# Designing a nanobody against a RusA family endodeoxyribonuclease

The target was a RusA family crossover junction endodeoxyribonuclease from Bacillota. Its binding site combined a strand surface rich in aromatic side chains with part of a helix and nearby loops.

Target sequence: MRNSFFIAMRVPTATHQEHKVSVVHGKPRFYEPPEVKDARQSYMAHLSKYAPREPWQGPIRLEVKFLYRDESLLTEWAWKTTKPDTDNMIKLLKDCMTRTGFWKDDCQVVSEQVEKFYSRDHEGVYIVVRTLA

Starting nanobody: QVQLQESGGGLVQAGGSLRLSCAASGRIDDAYIMGWYRQAPGKERELVATITSDGLTTYADSVRGRFTIARDNAKNTVYLQMNSLNPEDTAVYYCNAKDLGADRLGEGHYWGQGTQVTVSS

In silico complex, binder last:
């Protein structure tokens, strides 16, 4: 099985690795930055439209392209070589794909490719999910 | 392979309206972004409007509020409703289908042959 789709959304620049810590009544508290919470909500809404009826149960290849819009580009696209890091970006996406029912556990993703770009015309996330067995 | 055919262009007076259609033959799935670009003589091709498979749209600032893009996935057809036309809208209008997941960005793009829109004053 191969399922590919594009979700048009603002691509998050903050990740869940950016914890905030505050002190409440003398005890430390960890909380998720608002930008990460907003990104999670966007992912959940978009991904729910494309999740399979039943979670995929075999080994999975995941391919992801993150597109950040930059209307000032002289070319159609350019590599994005600035924060956030791809490992941080993909972790939030995979959490949301698990919660929306693409698979039972993200350990099923045995192969992945993650790229990030500036795009002149488009902003969002391109996703391919396919089976390897 | 995707083949795109535009129709609906022509000559119209300023203030008038036209509706462009783009029929796709071949497989269009959820990975494709559909859109309209235009190119006036001596100018670079510019983005006019885009639409995703689930109906999210974008518009160039120069056409916002005047043009509407729509997509009928069952008919494999994309429309551009153009209202309040002015002479600066004169251009060849191209339908575009992009699979942004091709191995390299810039691949998997399909274009129609274009349809002329001419707005007279």
């Amino acid at each position: 099985m191969r399922n590919s789709f594009f979700i048009a959304m603002r691509v998050p620049t903050a990740t869940h690795q950016e914890h905030k810590v505050s002190v409440v009544h003398g005890k430390p508290r960890f909380y998720e930055p608002p930008e990460v919470k907003d990104a999670r909500q966007s992912y959940m809404a978009h991904l729910s439209k494309y999740a399979p009826r039943e979670p995929w149960q075999g080994p999975i290849r995941l391919e992801v392209k993150f597109l950040y819009r930059d209307e000032s580009l002289l070319t159609e696209w350019a590599w994005k070589t600035t924060k956030p890091d791809t490992d941080n970006m993909i972790k939030l996406l995979k959490d949301c794909m698990t919660r929306t029912g693409f698979w039972k556990d993200d350990c099923q993703v045995v192969s992945e490719q993650v790229e990030k770009f500036y795009s002149r015309d488009h902003e969002g996330v391109y996703i391919v999910v396919r089976t390897l067995a | 392979q995707v083949q795109l055919q535009e129709s609906g262009g022509g000559l119209v007076q300023a203030g008038g309206s036209l509706r462009l259609s783009c029929a796709a033959s071949g497989r269009i799935d959820d990975a494709y972004i559909m859109g309209w670009y235009r190119q006036a003589p001596g100018k670079e091709r510019e983005l006019v409007a885009t639409i995703t498979s689930d109906g999210l749209t974008t518009y160039a600032d120069s056409v916002r509020g005047r043009f509407t893009i729509a997509r009928d996935n069952a008919k494999n057809t994309v429309y551009l409703q153009m209202n309040s036309l002015n002479p600066e809208d004169t251009a060849v209008y191209y339908c575009n289908a992009k699979d942004l997941g091709a191995d390299r960005l810039g691949e998997g793009h399909y274009w129609g042959q274009g349809t002329q829109v001419t707005v007279s004053s």

Numbering is sequential along each chain, with no antibody scheme applied. All structures and binding effects here were predicted by a model, not measured in experiments.

The starting nanobody's CDR1 lay against target S4, F5 and F6, its CDR2 reached target A8, K49 and Y50, and its CDR3 touched target L67, W77 and F117. Each mutant carried several nanobody edits and was compared with the parent, the best design up to that point.

## 1. D103L and R104P

Neither D103 nor R104, both in CDR3, touched the target steadily.

As a result of these edits, predicted affinity increased, and the mutant became the parent. L103 made a backbone hydrogen bond to target K65 and packed on W77 and F117, while P104 met target W77, W79 and F117. Nonpolar side chains probably suited this aromatic patch better than charged ones.

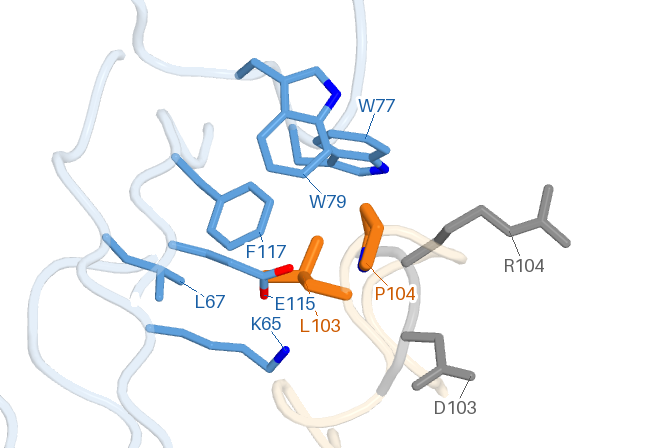
D103L and R104P near target K65, W77, W79 and F117, with the old binder laid onto the new pose, old side chains gray, new ones orange and target residues blue. Throughout, dashed lines are the polar contacts of just the one model drawn; some don't hold up in repeat predictions, and the text doesn't count them.

## 2. D30G and L56K

D30 in CDR1 rested on target F5 and Y50 and shared a backbone hydrogen bond with F6. L56 in CDR2 touched target A8 and H46.

With these edits, predicted binding came out about equal to the parent's, and the parent stayed. G30 kept the backbone bond and K56 still reached target A8, suggesting that the lost packing mattered little.

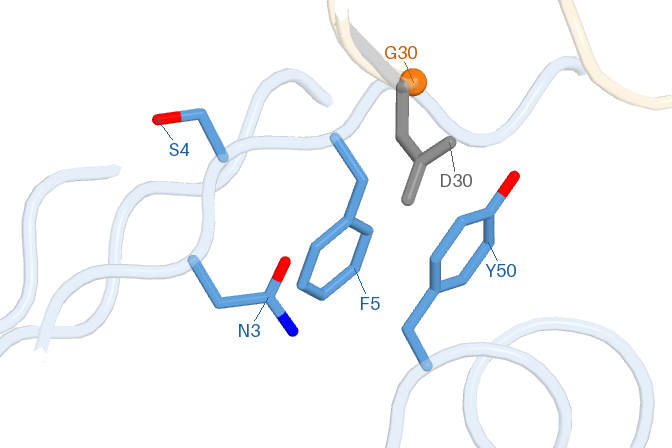
D30G beside target S4, F5 and Y50.

## 3. A31I, L103N and P104F

A31 in CDR1 fitted against target S4, F5 and Y126, while L103 and P104 covered the aromatic patch.

The prediction showed a steep decline from the parent, and the edits were dropped. No reliable pose emerged. Crowding at 31 or 104, or a polar group at 103, could each have contributed.

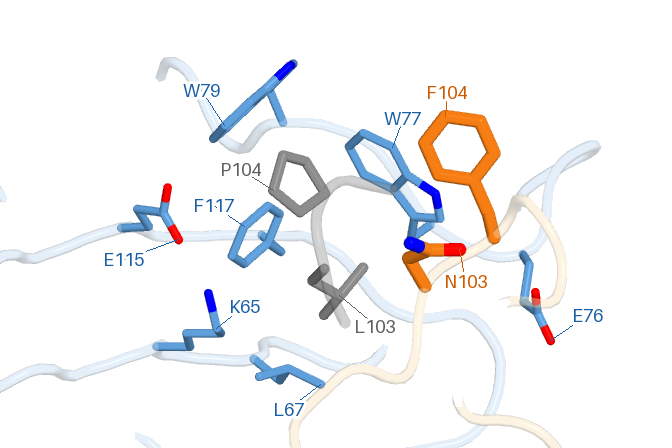
P104F and L103N, laid onto the parent's pose, near target W77, W79 and F117.

## 4. T52I and H109F

T52 in CDR2 touched target F6. H109 in CDR3 packed against target E76 and hydrogen-bonded to it.

Predicted affinity rose, making this the new parent. I52 extended across target F6, I7 and A8, whereas F109 only grazed E76. The wider hydrophobic contact was a plausible cause, although neither edit was tested alone.

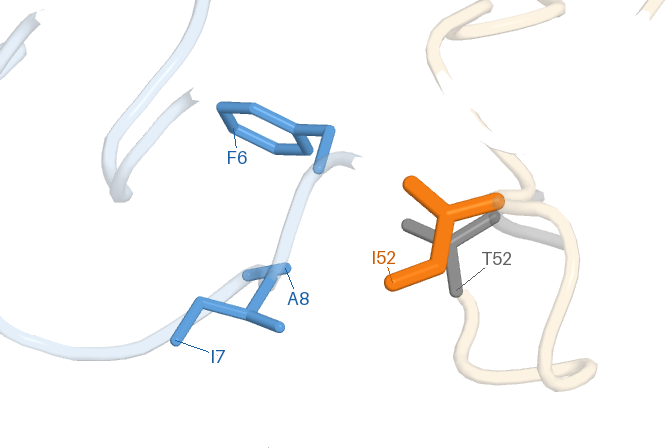
T52I beside target F6, I7 and A8.

## 5. T50K and L100A

T50 in CDR2 brushed target H122. L100 in CDR3 lay against target F6, L67 and Y126.

Modelled binding came out far weaker than the parent's, so neither edit was kept. The model could not place the mutant confidently. Alanine may have left a hydrophobic gap, or the long, charged lysine may have fitted poorly.

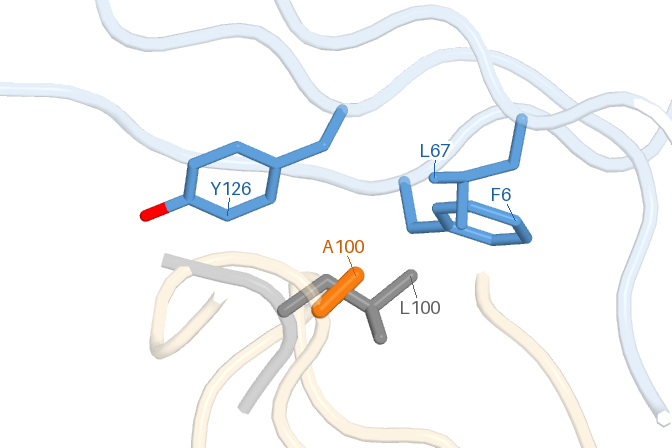
L100A among target F6, L67 and Y126.

## 6. I33V, T50H and L56F

I33 in CDR1 contacted target F6 and H122, T50 grazed target H122, and L56 rested on target A8.

The prediction was a decline, and the parent stood. V33 and F56 kept those partners, and H50 gained packing and a hydrogen bond with target H122. The nanobody's L100 exchanged target Y126 for H122, but the contacts did not clearly explain the decline.

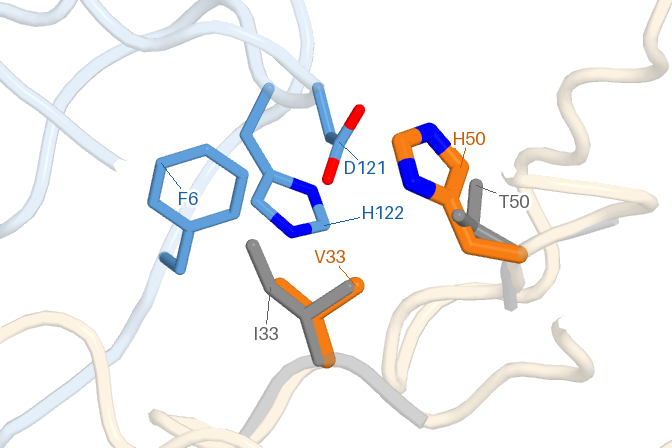
I33V and T50H near target F6, D121 and H122.

## 7. I52V, K98P, G101H and L103E

I52 spanned target F6 to A8. In CDR3, K98 formed salt bridges with target E76 and D121 and a hydrogen bond with H122, G101 skimmed target K65 and Y126, and L103 sat on the aromatic patch.

As a result of these edits, predicted affinity fell sharply, and the mutant was discarded. H101 hydrogen-bonded to target Y126, but the pose shifted, V52 reached only target F6, P98 made no salt bridges, and nanobody D30 lost its contacts. E103 lay near target E115, where like charges probably repelled.

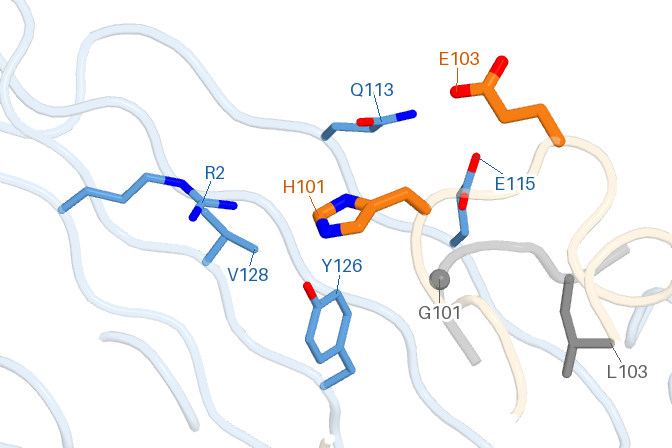
L103E and G101H near target E115 and Y126, with the old binder laid onto the new pose.

## 8. K98L and G101R

K98 held its polar links to target E76, D121 and H122, while G101 scarcely met the target.

Computed binding came out weaker, leaving the parent in place. L98 packed on target H122, and R101 packed on target Y126 and made a backbone bond to K65. The salt bridges and the nanobody's D30 contacts disappeared, and together these losses may have outweighed the gains.

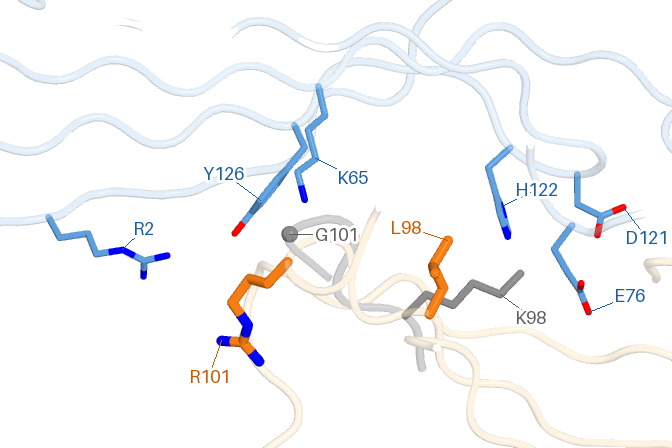
K98L and G101R near target K65, E76, D121, H122 and Y126.

## 9. L56T, K98L, L105G and G106P

L56 touched target A8, and K98 bridged target E76 and D121. L105 and G106 in CDR3 had no steady partners.

The prediction was an improvement, and all four edits entered the parent. T56 kept target A8, L98 and G105 only brushed the target, and P106 had no steady contact. Elsewhere, nanobody D29 and D54 gained hydrogen bonds to target S4 and Y50, respectively. Glycine and proline may have favored a better loop shape, and the salt bridges appeared dispensable in this setting.

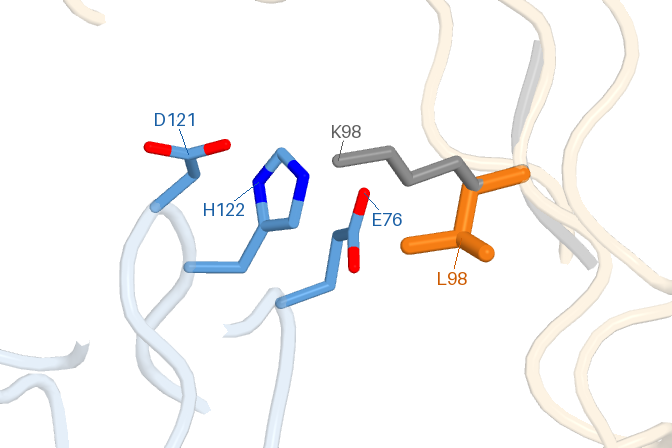
K98L near target E76, D121 and H122.

## 10. D30R, D54F, L100Y and L103V

D30 lay along target F5 and F6, and D54 in CDR2 formed a salt bridge with target K49. L100 and L103 held their hydrophobic sites.

Predicted affinity dropped steeply, and the edits were rejected. V103 kept its partners, but R30 lost steady contact, F54 traded the salt bridge for packing on target Y50, and Y100 left target F6 while hydrogen-bonding to S119. Nanobody I52 and S53 also lost contacts, so the damage was probably spread across all three loops.

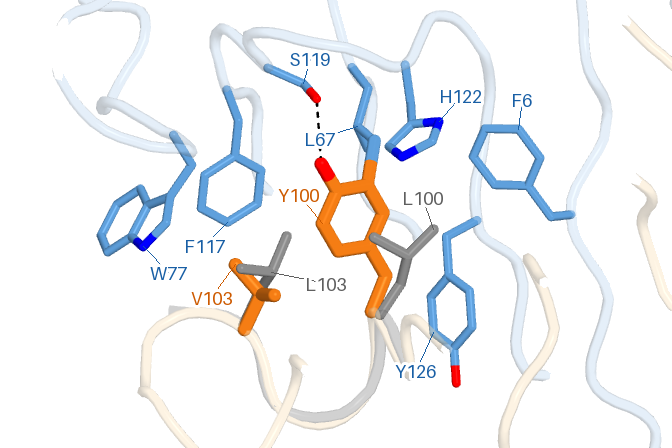
L100Y and L103V near target F6, L67, W77, F117 and S119.

## 11. G101R and A102R

G101 made a backbone bond to target K65, which its CDR3 neighbor A102 only grazed.

With these edits, modelled binding came out about equal, so the parent remained. R101 kept the bond and added packing on target Y126, while R102 hardly engaged. Nanobody D30 lost target F5 and F6, perhaps offsetting the gain.

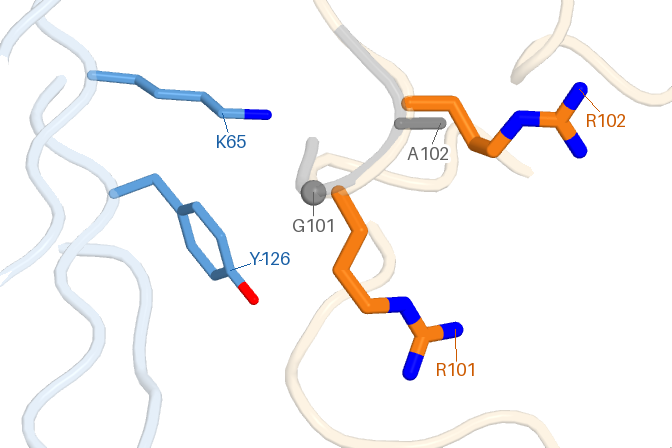
G101R and A102R beside target K65 and Y126.

## 12. I33V, S53A and F109I

I33 touched target F6 and H122, S53 in CDR2 hydrogen-bonded to target Y50, and F109 rested on target E76.

The prediction marked a decline, and nothing was carried forward. V33 kept its partners, but A53 and I109 barely reached theirs. Losing the serine hydroxyl and the aromatic ring plausibly loosened the fit.

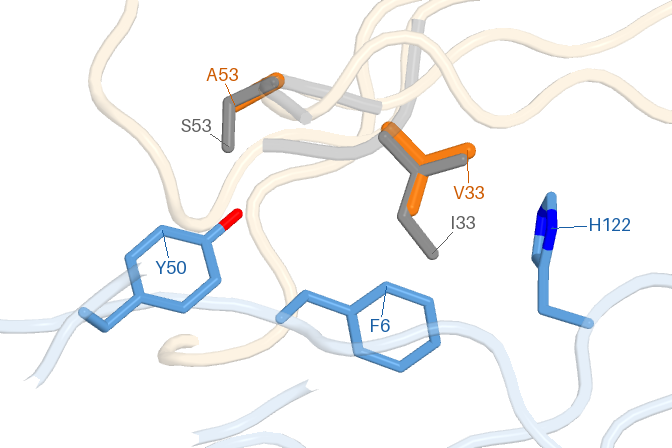
I33V and S53A near target F6, Y50 and H122.

## 13. D30H and I33V

D30 contacted target F5, F6 and Y50, while I33 reached target F6 and H122.

Predicted affinity decreased, and the parent was retained. H30 made only glancing contact, and V33 lost target H122. Every mutant containing I33V had fared worse, casting suspicion on the shorter side chain without isolating its effect.

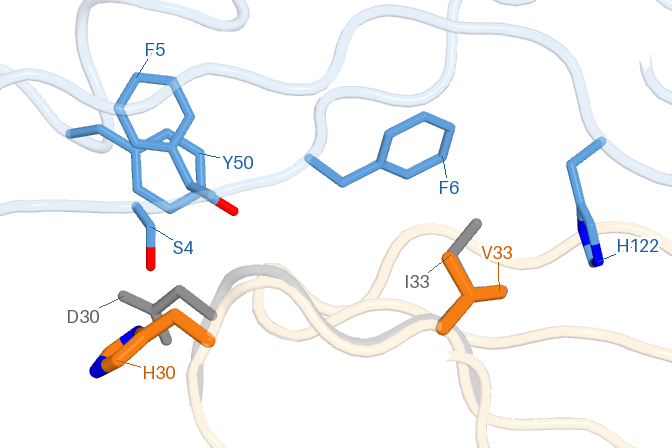
D30H and I33V near target F5, F6, Y50 and H122.

## 14. D30R, I52L and L98K

D30 held its backbone bond to target F6, I52 covered target F6 to A8, and L98 skimmed target H122.

Computed binding came out weaker than the parent's, and the edits were dropped. K98 restored the salt bridges, but R30 exchanged its bond to target F6 for bonds to N3 and S4, and L52 lost target I7. The charge pairs apparently could not compensate for a poorer fit along that strand.

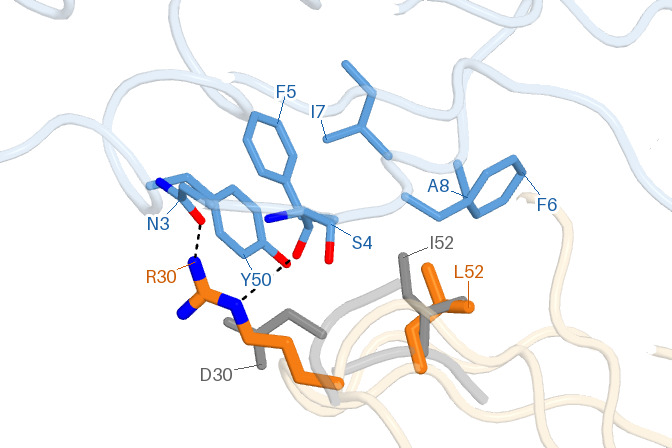
D30R and I52L along target N3 to A8, with Y50.

## 15. A31S, A102R and F109W

A31 fitted against target S4, F5 and Y126, A102 brushed target K65, and F109 lay on target E76.

The prediction was an improvement, and the edits were kept. S31 preserved its partners, R102 remained peripheral, and W109 reached target W77 as well as E76. Nanobody Y37 also gained a hydrogen bond to target H122. The larger tryptophan ring may have helped, though it was not tested alone.

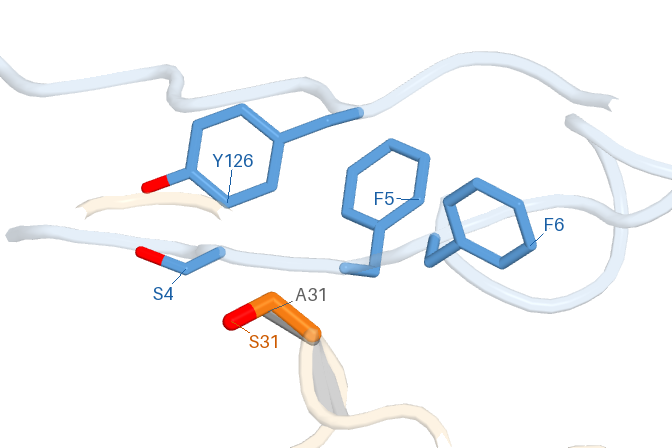
A31S beside target S4, F5, F6 and Y126.

## What the target favored

Mutant 15 was the best design overall, with a confidently modelled interface and predicted binding far stronger than at the start. It carried A31S, T52I, L56T, K98L, A102R, D103L, R104P, L105G, G106P and H109W.

Final nanobody: QVQLQESGGGLVQAGGSLRLSCAASGRIDDSYIMGWYRQAPGKERELVATIISDGTTTYADSVRGRFTIARDNAKNTVYLQMNSLNPEDTAVYYCNALDLGRLPGPEGWYWGQGTQVTVSS

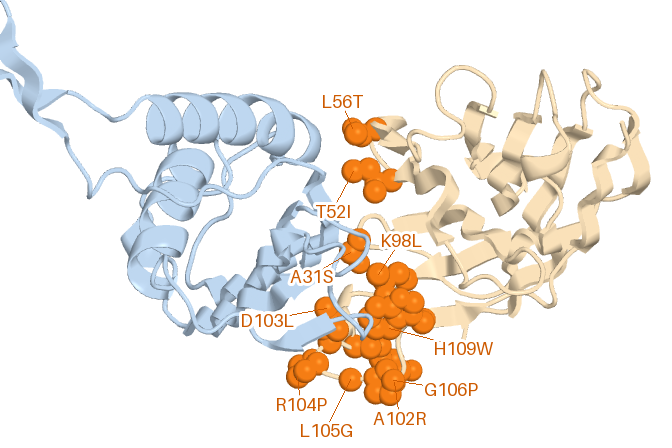
The final complex, with the target pale blue, the binder pale orange and side chains that differ from the start as orange spheres.

Because edits came in groups, the lessons for single positions remained inferences. The predictions favored hydrophobic cover of two target patches: nanobody I33, I52 and L100 around F6, and nanobody L103, P104 and W109 around W77. They also favored a small side chain at nanobody position 31, a backbone bond from position 30 to target F6, and CDR3 backbone bonds to target K65. At the helix, the favored designs kept nanobody S53 bonded to target Y50 and D54 paired with target K49, whereas salt bridges from position 98 appeared optional.

The predictions argued against nanobody edits that put bulk at 30 or 31, shortened 33, replaced the leucine at 100, or placed a polar side chain at 103, particularly an acid near target E115.